# A nanobody against RepC

A phenylalanine, sharing a helix with acidic neighbours, is the most distinctive residue on the patch examined here. The target is the replication initiation protein RepC from Rhizobium, possibly just one domain of it, and the binder is a 122-residue nanobody. All structures and binding changes come from a computer model, and none is measured.

Target sequence: SLNAGDLGTACPDAMEFIGDVRSDRDLIMGVSRMRGAFGVSASGWEEATREIGALCASATLVYVVQMQTRPAPGSDPIKNAGGYFRAMVRLIKAGQVDLPREIFKMKTVHL

Starting nanobody: QVQLQESGGGLVQAGGSLRLSCAASGRSISSYNTGWFRQAPGKEREFVAAVSGKRGIRYNADSVKGRFTISRDNAKNTVSLQMNSLKPEDTAVYYCAAGEKSSIFVEDFDYWGQGTQVTVSS

In silico complex, binder last:
Amino acid sequence: SLNAGDLGTACPDAMEFIGDVRSDRDLIMGVSRMRGAFGVSASGWEEATREIGALCASATLVYVVQMQTRPAPGSDPIKNAGGYFRAMVRLIKAGQVDLPREIFKMKTVHL
Amino acid sequence: QVQLQESGGGLVQAGGSLRLSCAASGRSISSYNTGWFRQAPGKEREFVAAVSGKRGIRYNADSVKGRFTISRDNAKNTVSLQMNSLKPEDTAVYYCAAGEKSSIFVEDFDYWGQGTQVTVSS
């Protein structure tokens, strides 16, 4: 499962802008506050949380922001974080992206 | 406790460049999450760019990515915003802001400069 500790290791740059996160609730609230600054509309956020749950949607946006800020070696740059986020949500919903696995890959980039 | 003063604003033609500077006094700028906001006439103050105090991580709003670069000079106690490829839509009063926690939200910045006008003519 996803947790703040794994996100802190995998996505340290994005997590710094979320603030102090001591619980799943803190993560969800912090990301919800910041979604607009990353190009995610209120309706897009509501849809994402309905589709894959608030915790998973929060982790997805943290991942996308981290990838845009400091991409993994060999990855393509993210030009539109909001669009990438919506695409990721669709792929996660469809079972075509394993978000915990993608976060694990990011942990090895930042060690 | 920190005082901020912006400089470098002015009139520039579309496609041109300006560099804004924010001089801090009273405290070291490296102790703060520092950023730039802007406010166009009749609009709310909006985030432009920030550099976090803890990790020194830079973030730009989507509307200015690739065009604006924030930087911090601890020796001069300044934060600067390099603005390239300026558009008329960038016309606004630009404010330097500092807060103790890492954030990009207006309500989390406690210290504000007076603002400097940037006008981009077509």

Numbering runs sequentially along each chain, without an antibody scheme. Each candidate carries swaps in the nanobody's binding loops (CDRs) and is compared with the parent sequence, the best design up to that point. The starting nanobody has no reliably predicted position on the target.

## The binding loops

How does p.Ser31Arg/p.Ser52Leu/p.Asp108Ala compare with the parent sequence?

Prediction: It probably underperforms. The swaps add a positive charge to CDR1, put a hydrophobic group in CDR2 and remove an acid from CDR3. Neither design docks convincingly, so contacts cannot explain the difference.

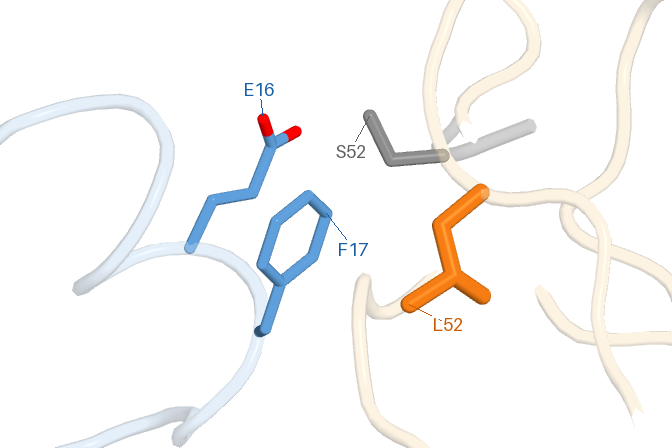
The p.Ser52Leu swap near target Glu16 and Phe17, with the old side chain gray, the new one orange and target residues blue. The close-ups each come from a single predicted structure, whose polar contacts are dashed; the text follows the consensus of the predictions, so the two can differ.

True or false: would p.Ser52Ile outperform the parent sequence?

Prediction: False, it would underperform. Alone, trading this small CDR2 hydroxyl for a branched hydrocarbon is unfavorable, though the placement is still too uncertain to show why.

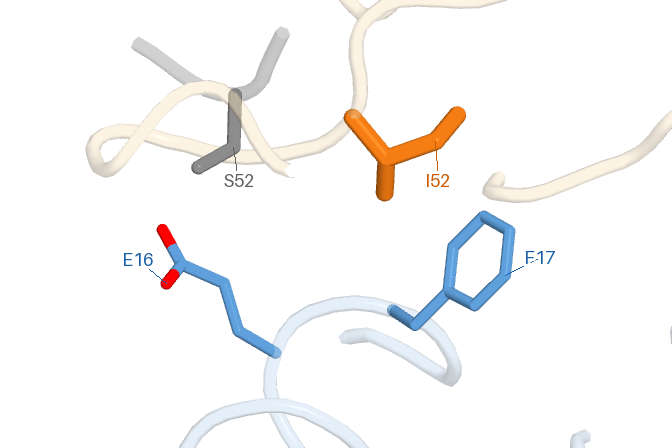
The p.Ser52Ile swap near target Glu16 and Phe17.

Is p.Ala50Phe/p.Ile57Trp/p.Tyr59Ile a stronger binder, a weaker binder or no change?

Prediction: Weaker binder. CDR2 gains aromatic bulk at 50 and 57 and loses it at 59. No dependable binding mode emerges, and no individual swap can be blamed.

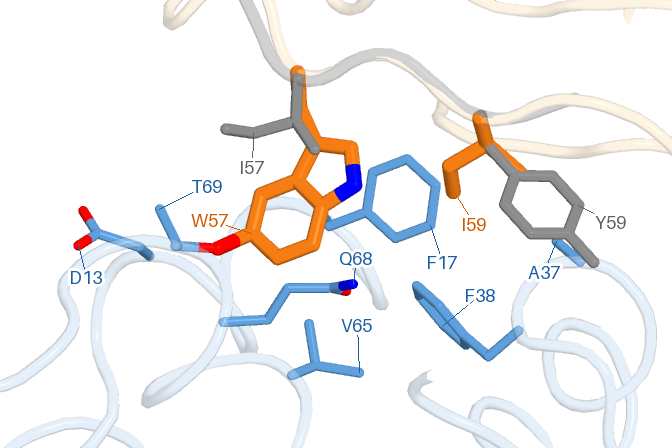
The p.Ile57Trp/p.Tyr59Ile swaps near target Asp13, Phe17 and Phe38, with the old binder laid onto the new pose.

Does p.Phe105Leu/p.Asp108Gly improve affinity for the target?

Prediction: Yes, modelled affinity improves, and this candidate becomes the parent sequence. A defined interface appears. In CDR3, Leu105 rests against target Arg33 and Met34, while Gly108 makes no lasting contact. Leucine may fit that helix surface better than a rigid ring, but the two swaps are not tested separately.

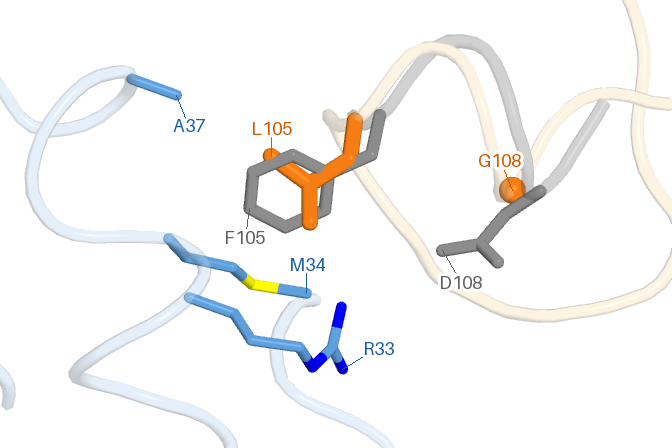
The p.Phe105Leu/p.Asp108Gly swaps near target Arg33, Met34 and Ala37.

## CDR2 and the surface around target Asp13 and Glu16

How does p.Arg55His/p.Tyr59Ser/p.Leu105Phe fare against the parent sequence?

Prediction: It probably underperforms by a wide margin. In the parent, Arg55 forms salt bridges with target Asp13 and Glu16. Tyr59 lies against target Phe17, Phe38 and Val65 and hydrogen-bonds to Gln68. The candidate gives up the charge and the tyrosine ring, undoes Leu105, and no longer docks reliably. Any of these could contribute.

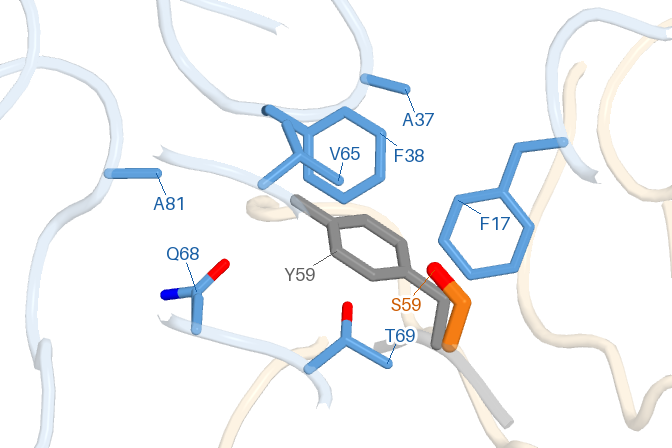
The p.Tyr59Ser swap near target Phe17, Phe38, Val65 and Gln68.

True or false: would p.Ile57Ser/p.Tyr59Asn/p.Ser103Glu beat the parent sequence?

Prediction: False, it would fall short. The parent's Ile57 sits against target Asp13 and Phe17, and its Ser103 only grazes target Phe17 and Met34. Small polar residues at 57 and 59 plausibly leave hydrophobic surface uncovered, while Glu103 brings negative charge toward an already acidic helix. The placement becomes uncertain.

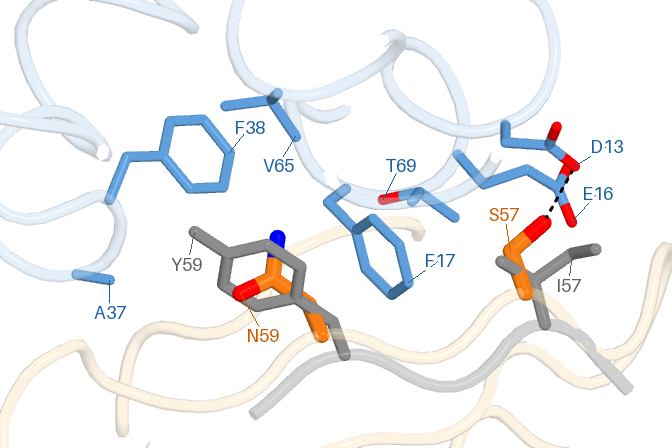
The p.Ile57Ser/p.Tyr59Asn swaps near target Asp13, Phe17 and Phe38.

Where does p.Arg55Lys belong: stronger binder, weaker binder or no change?

Prediction: Weaker binder. Lysine keeps the positive charge, yet the defined pose disappears. Besides its salt bridges, Arg55 lies along target Glu16 and makes a backbone hydrogen bond with it. Its broad guanidinium group probably engages the acids in a way that lysine's single amine cannot, even with the target's like-charged Arg70 close by.

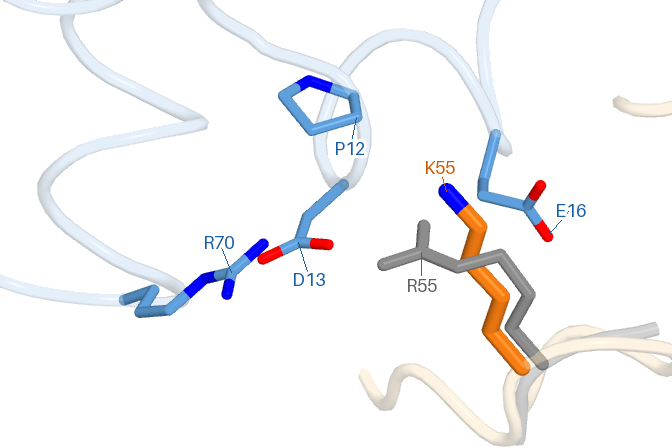
The p.Arg55Lys swap near target Asp13, Glu16 and Arg70.

Does p.Arg55His/p.Ile57Phe raise affinity?

Prediction: No, computed affinity drops. Histidine is shorter than arginine and mostly neutral, so it is a poor partner for the target's acids. Phenylalanine may also crowd the space beside target Asp13 and Phe17. With no trustworthy pose, both explanations remain inferences.

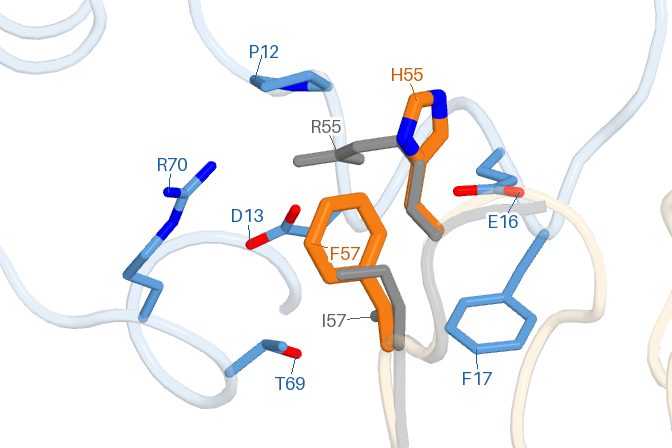
The p.Arg55His/p.Ile57Phe swaps near target Asp13, Glu16 and Phe17.

How does p.Arg55Asn/p.Ile57Val measure up to the parent sequence?

Prediction: It probably underperforms, although it stays docked. Asn55 touches and hydrogen-bonds to target Glu16 but cannot form salt bridges. Val57 contacts target Asp13, Glu16 and Phe17, and the binder's Asp62 gains a hydrogen bond to target Gln68. The missing salt bridges are the likeliest cost.

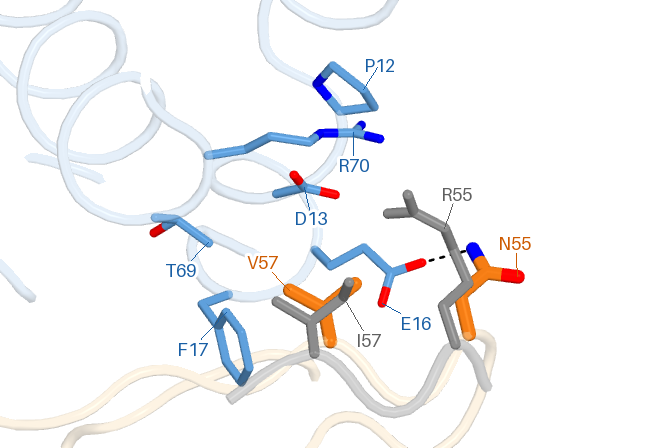
The p.Arg55Asn/p.Ile57Val swaps near target Asp13, Glu16 and Phe17.

True or false: would p.Arg55Lys/p.Ile57Leu/p.Leu105Phe outperform the parent sequence?

Prediction: False, it would do far worse. Each swap looks conservative, but the model can no longer place the binder. Lys55 is already unfavorable alone. Moving the branch point at 57 and restoring the ring at 105 may further disturb packing against target Phe17 and Met34, respectively.

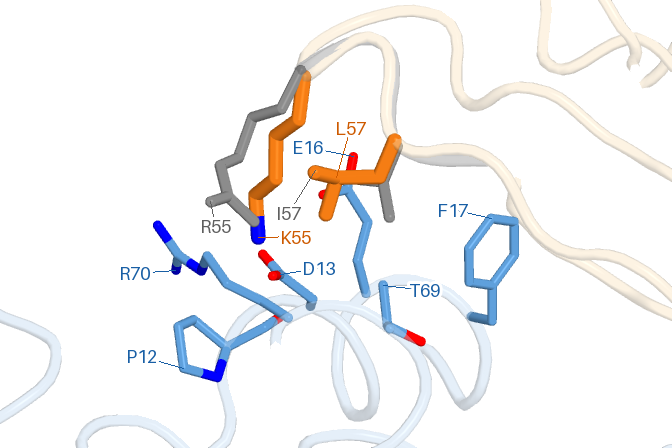
The p.Arg55Lys/p.Ile57Leu swaps near target Asp13, Glu16 and Phe17, with the variant laid onto the parent's pose.

Is p.Ile57Arg stronger, weaker or unchanged as a binder?

Prediction: Weaker binder. An arginine near target Asp13 might seem a natural partner, but no stable arrangement results. The long, charged chain probably cannot reproduce isoleucine's compact fit against target Phe17, and it adds positive charge near the binder's Arg55 and the target's Arg70.

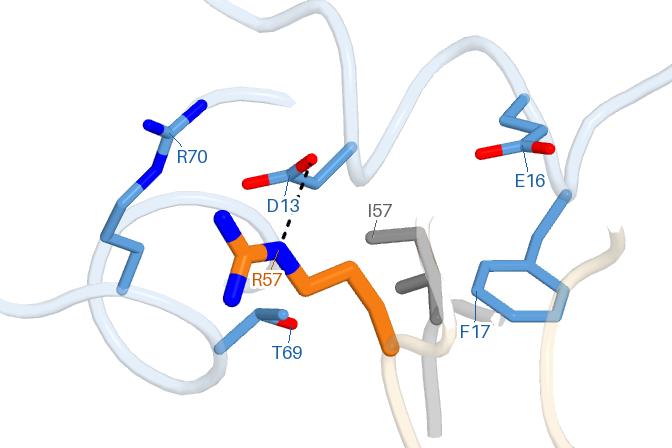
The p.Ile57Arg swap near target Asp13, Phe17 and Arg70.

## CDR2 and CDR3 around target Phe17

Does p.Ile57Lys/p.Arg58Lys/p.Ser102Val improve affinity?

Prediction: No, modelled affinity drops steeply, and the docking becomes unreliable. The parent's Arg58 only brushes target Thr69, so it has little contact to lose. Ser102, however, hydrogen-bonds to the backbone of target Glu16, which valine's side chain cannot do. Lys57 also puts another long cation where arginine fares poorly.

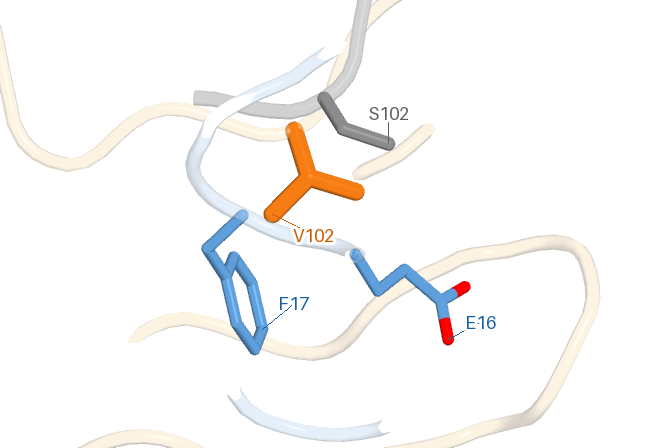
The p.Ser102Val swap near target Glu16 and Phe17, with the variant laid onto the parent's pose.

How does p.Tyr59Glu/p.Leu105Ile compare with the parent sequence?

Prediction: It probably underperforms, while remaining docked. Glu59 still touches target Phe17 and Phe38, but loses Val65 and hydrogen-bonds to Thr69 instead of Gln68. Ile105 keeps leucine's partners, target Arg33 and Met34. Elsewhere, binder Asp62 reaches target Phe38, and binder Ser103 gains a backbone hydrogen bond with target Phe17 as Ser52 loses touch with it. Placing a charge against hydrophobic rings is the likelier liability.

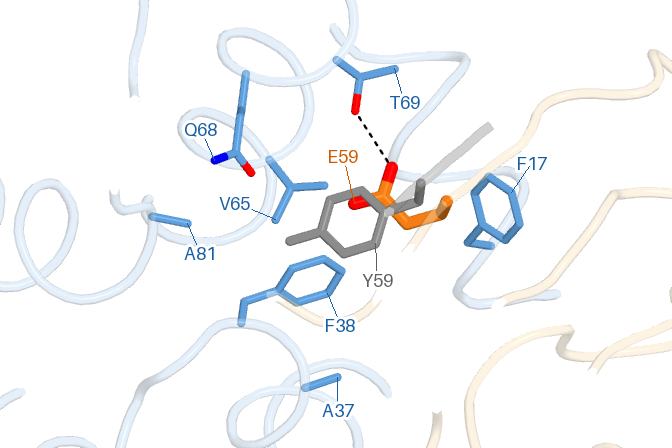
The p.Tyr59Glu swap near target Phe17, Phe38, Val65 and Thr69.

True or false: would p.Ser52Glu/p.Arg58Gly/p.Ile104Pro surpass the parent sequence?

Prediction: False, it would trail badly, with no credible pose. The parent's Ser52 hydrogen-bonds to target Glu16, which a glutamate would tend to repel. Its Ile104 nestles among target Phe17, Met34, Ala37 and Phe38, where proline offers less reach and constrains the backbone. Gly58 may also loosen CDR2. The effects cannot be separated.

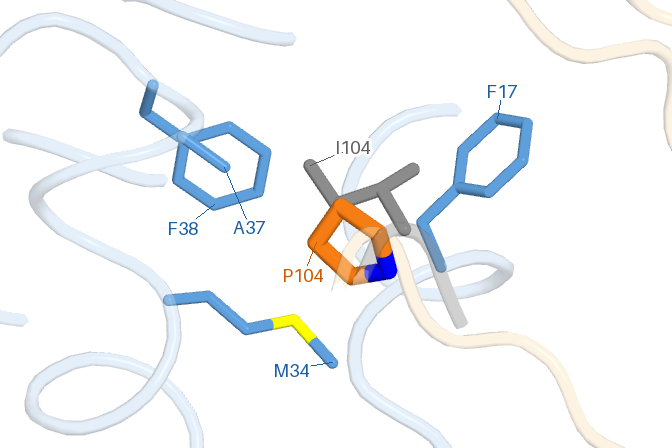
The p.Ile104Pro swap near target Phe17, Met34, Ala37 and Phe38, with the variant laid onto the parent's pose.

Which fits p.Ser52Asp/p.Tyr59Phe/p.Ser103Arg: stronger binder, weaker binder or no change?

Prediction: Weaker binder, in a shifted pose. Asp52 keeps target Phe17 but loses the hydrogen bond to Glu16. Phe59 stays against target Phe17 and Phe38 but loses Val65 and, lacking a hydroxyl, the bond to Gln68. Binder Ile57 also leaves target Asp13 and Phe17. New contacts, from Arg103 to target Ile18 and Gly19 and from Asp62 to target Gly36, Val40 and Ser41, apparently do not compensate.

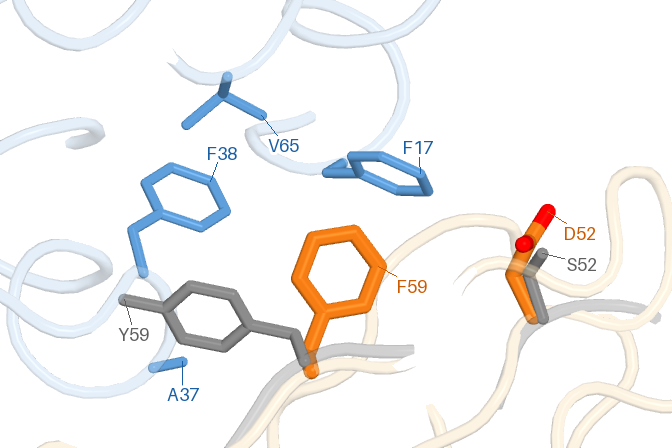
The p.Ser52Asp/p.Tyr59Phe swaps near target Phe17, Phe38 and Val65, with the old binder laid onto the new pose.

Does p.Ile104Leu improve affinity for the target?

Prediction: Yes, computed affinity improves greatly, and this candidate becomes the parent sequence. Leu104 touches the same target residues as isoleucine: Phe17, Met34, Ala37 and Phe38. Binder Ile57 picks up target Glu16, while Ser52 loses target Phe17. These small shifts hardly explain so large a gain. Leucine, branching farther from the backbone, may fill the hydrophobic hollow more snugly.

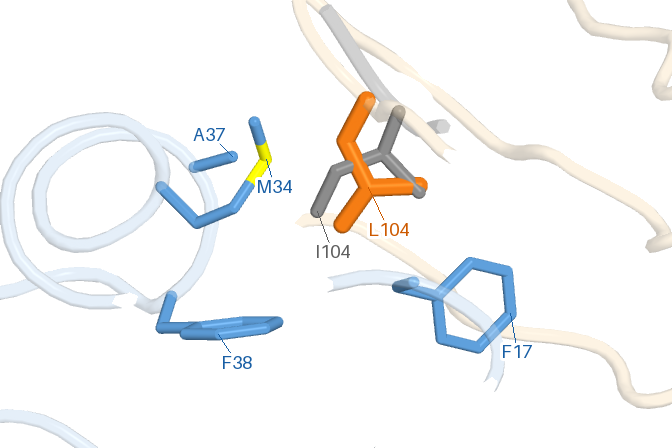
The p.Ile104Leu swap near target Phe17, Met34, Ala37 and Phe38.

## The target's Asp13 and Arg33

How does p.Ile57Thr/p.Gly108Asp/p.Phe109Trp fare against the parent sequence?

Prediction: It probably outperforms the parent, and it is carried forward. Thr57 keeps a branched shape against target Asp13 and Phe17, trades Glu16 for Thr69, and adds a hydrogen bond to Asp13. Asp108 restores the starting residue and now forms a salt bridge with target Arg33, which suggests that Leu105 mattered more than Gly108 earlier. Trp109, like the phenylalanine it replaces, makes no persistent target contact.

Elsewhere, binder Arg55 settles against target Asp13, Ser102 gains a backbone hydrogen bond with target Gly19, and Lys65 leaves target Gln68. The new polar contacts plausibly help, but no swap is isolated.

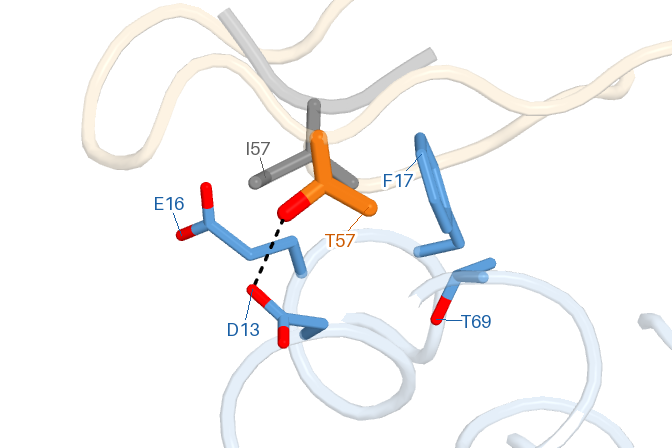
The p.Ile57Thr swap near target Asp13, Glu16, Phe17 and Thr69.

True or false: would p.Thr57Arg outperform the parent sequence?

Prediction: False, it would be far weaker. Threonine's hydrogen bond to target Asp13 and its close fit against Phe17 and Thr69 give way to an uncertain placement. Arginine is thus unfavorable here in two different parents, probably because the space suits a short side chain.

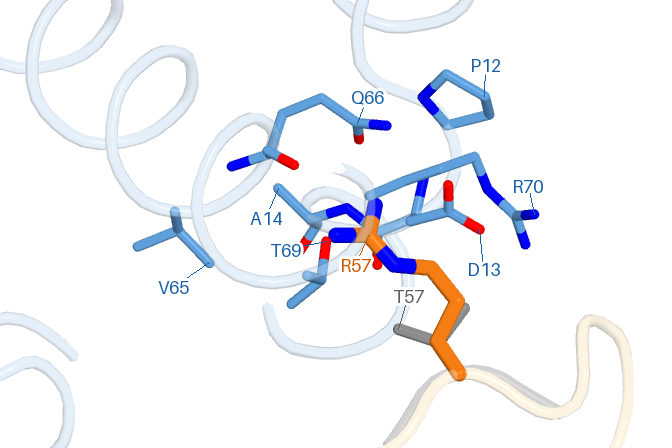
The p.Thr57Arg swap near target Asp13, Thr69 and Arg70, with the variant laid onto the parent's pose.

## The whole interface

The best design carries p.Ile57Thr/p.Ile104Leu/p.Phe105Leu/p.Phe109Trp relative to the start. It has a confidently modelled interface and is predicted to bind far better than the starting nanobody.

Final sequence: QVQLQESGGGLVQAGGSLRLSCAASGRSISSYNTGWFRQAPGKEREFVAAVSGKRGTRYNADSVKGRFTISRDNAKNTVSLQMNSLKPEDTAVYYCAAGEKSSLLVEDWDYWGQGTQVTVSS

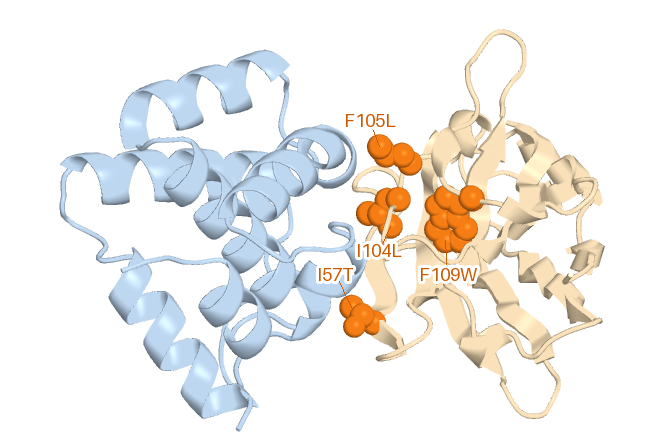
The final complex, with the target pale blue, the binder pale orange and side chains that differ from the start shown as orange spheres.

The predictions favor a binder that surrounds target Phe17 from both CDR2 and CDR3. Leucine at binder position 104, against target Phe17, Met34, Ala37 and Phe38, gives the clearest gain from a single swap. Leu105 covers neighbouring target Arg33 and Met34, and Tyr59 combines aromatic packing with a hydrogen bond to target Gln68.

At the target's acidic edge, the predictions favor arginine at 55, which in the final design forms a salt bridge with Asp13 and a backbone hydrogen bond with Glu16. Position 57 suits a compact residue branched near the backbone, with threonine also able to hydrogen-bond to target Asp13. Small serines at 52 and 102 bond to target Glu16, through its backbone in the case of Ser102. On the other side, binder Glu107 and Asp108 pair with target Arg33.

The clearest things to avoid, each tested alone, are lysine at 55, arginine at 57 and isoleucine at 52. Acids at 52, replacements for Tyr59, valine at 102, proline at 104 and phenylalanine at 105 also look unfavorable, though that evidence comes only from combined swaps.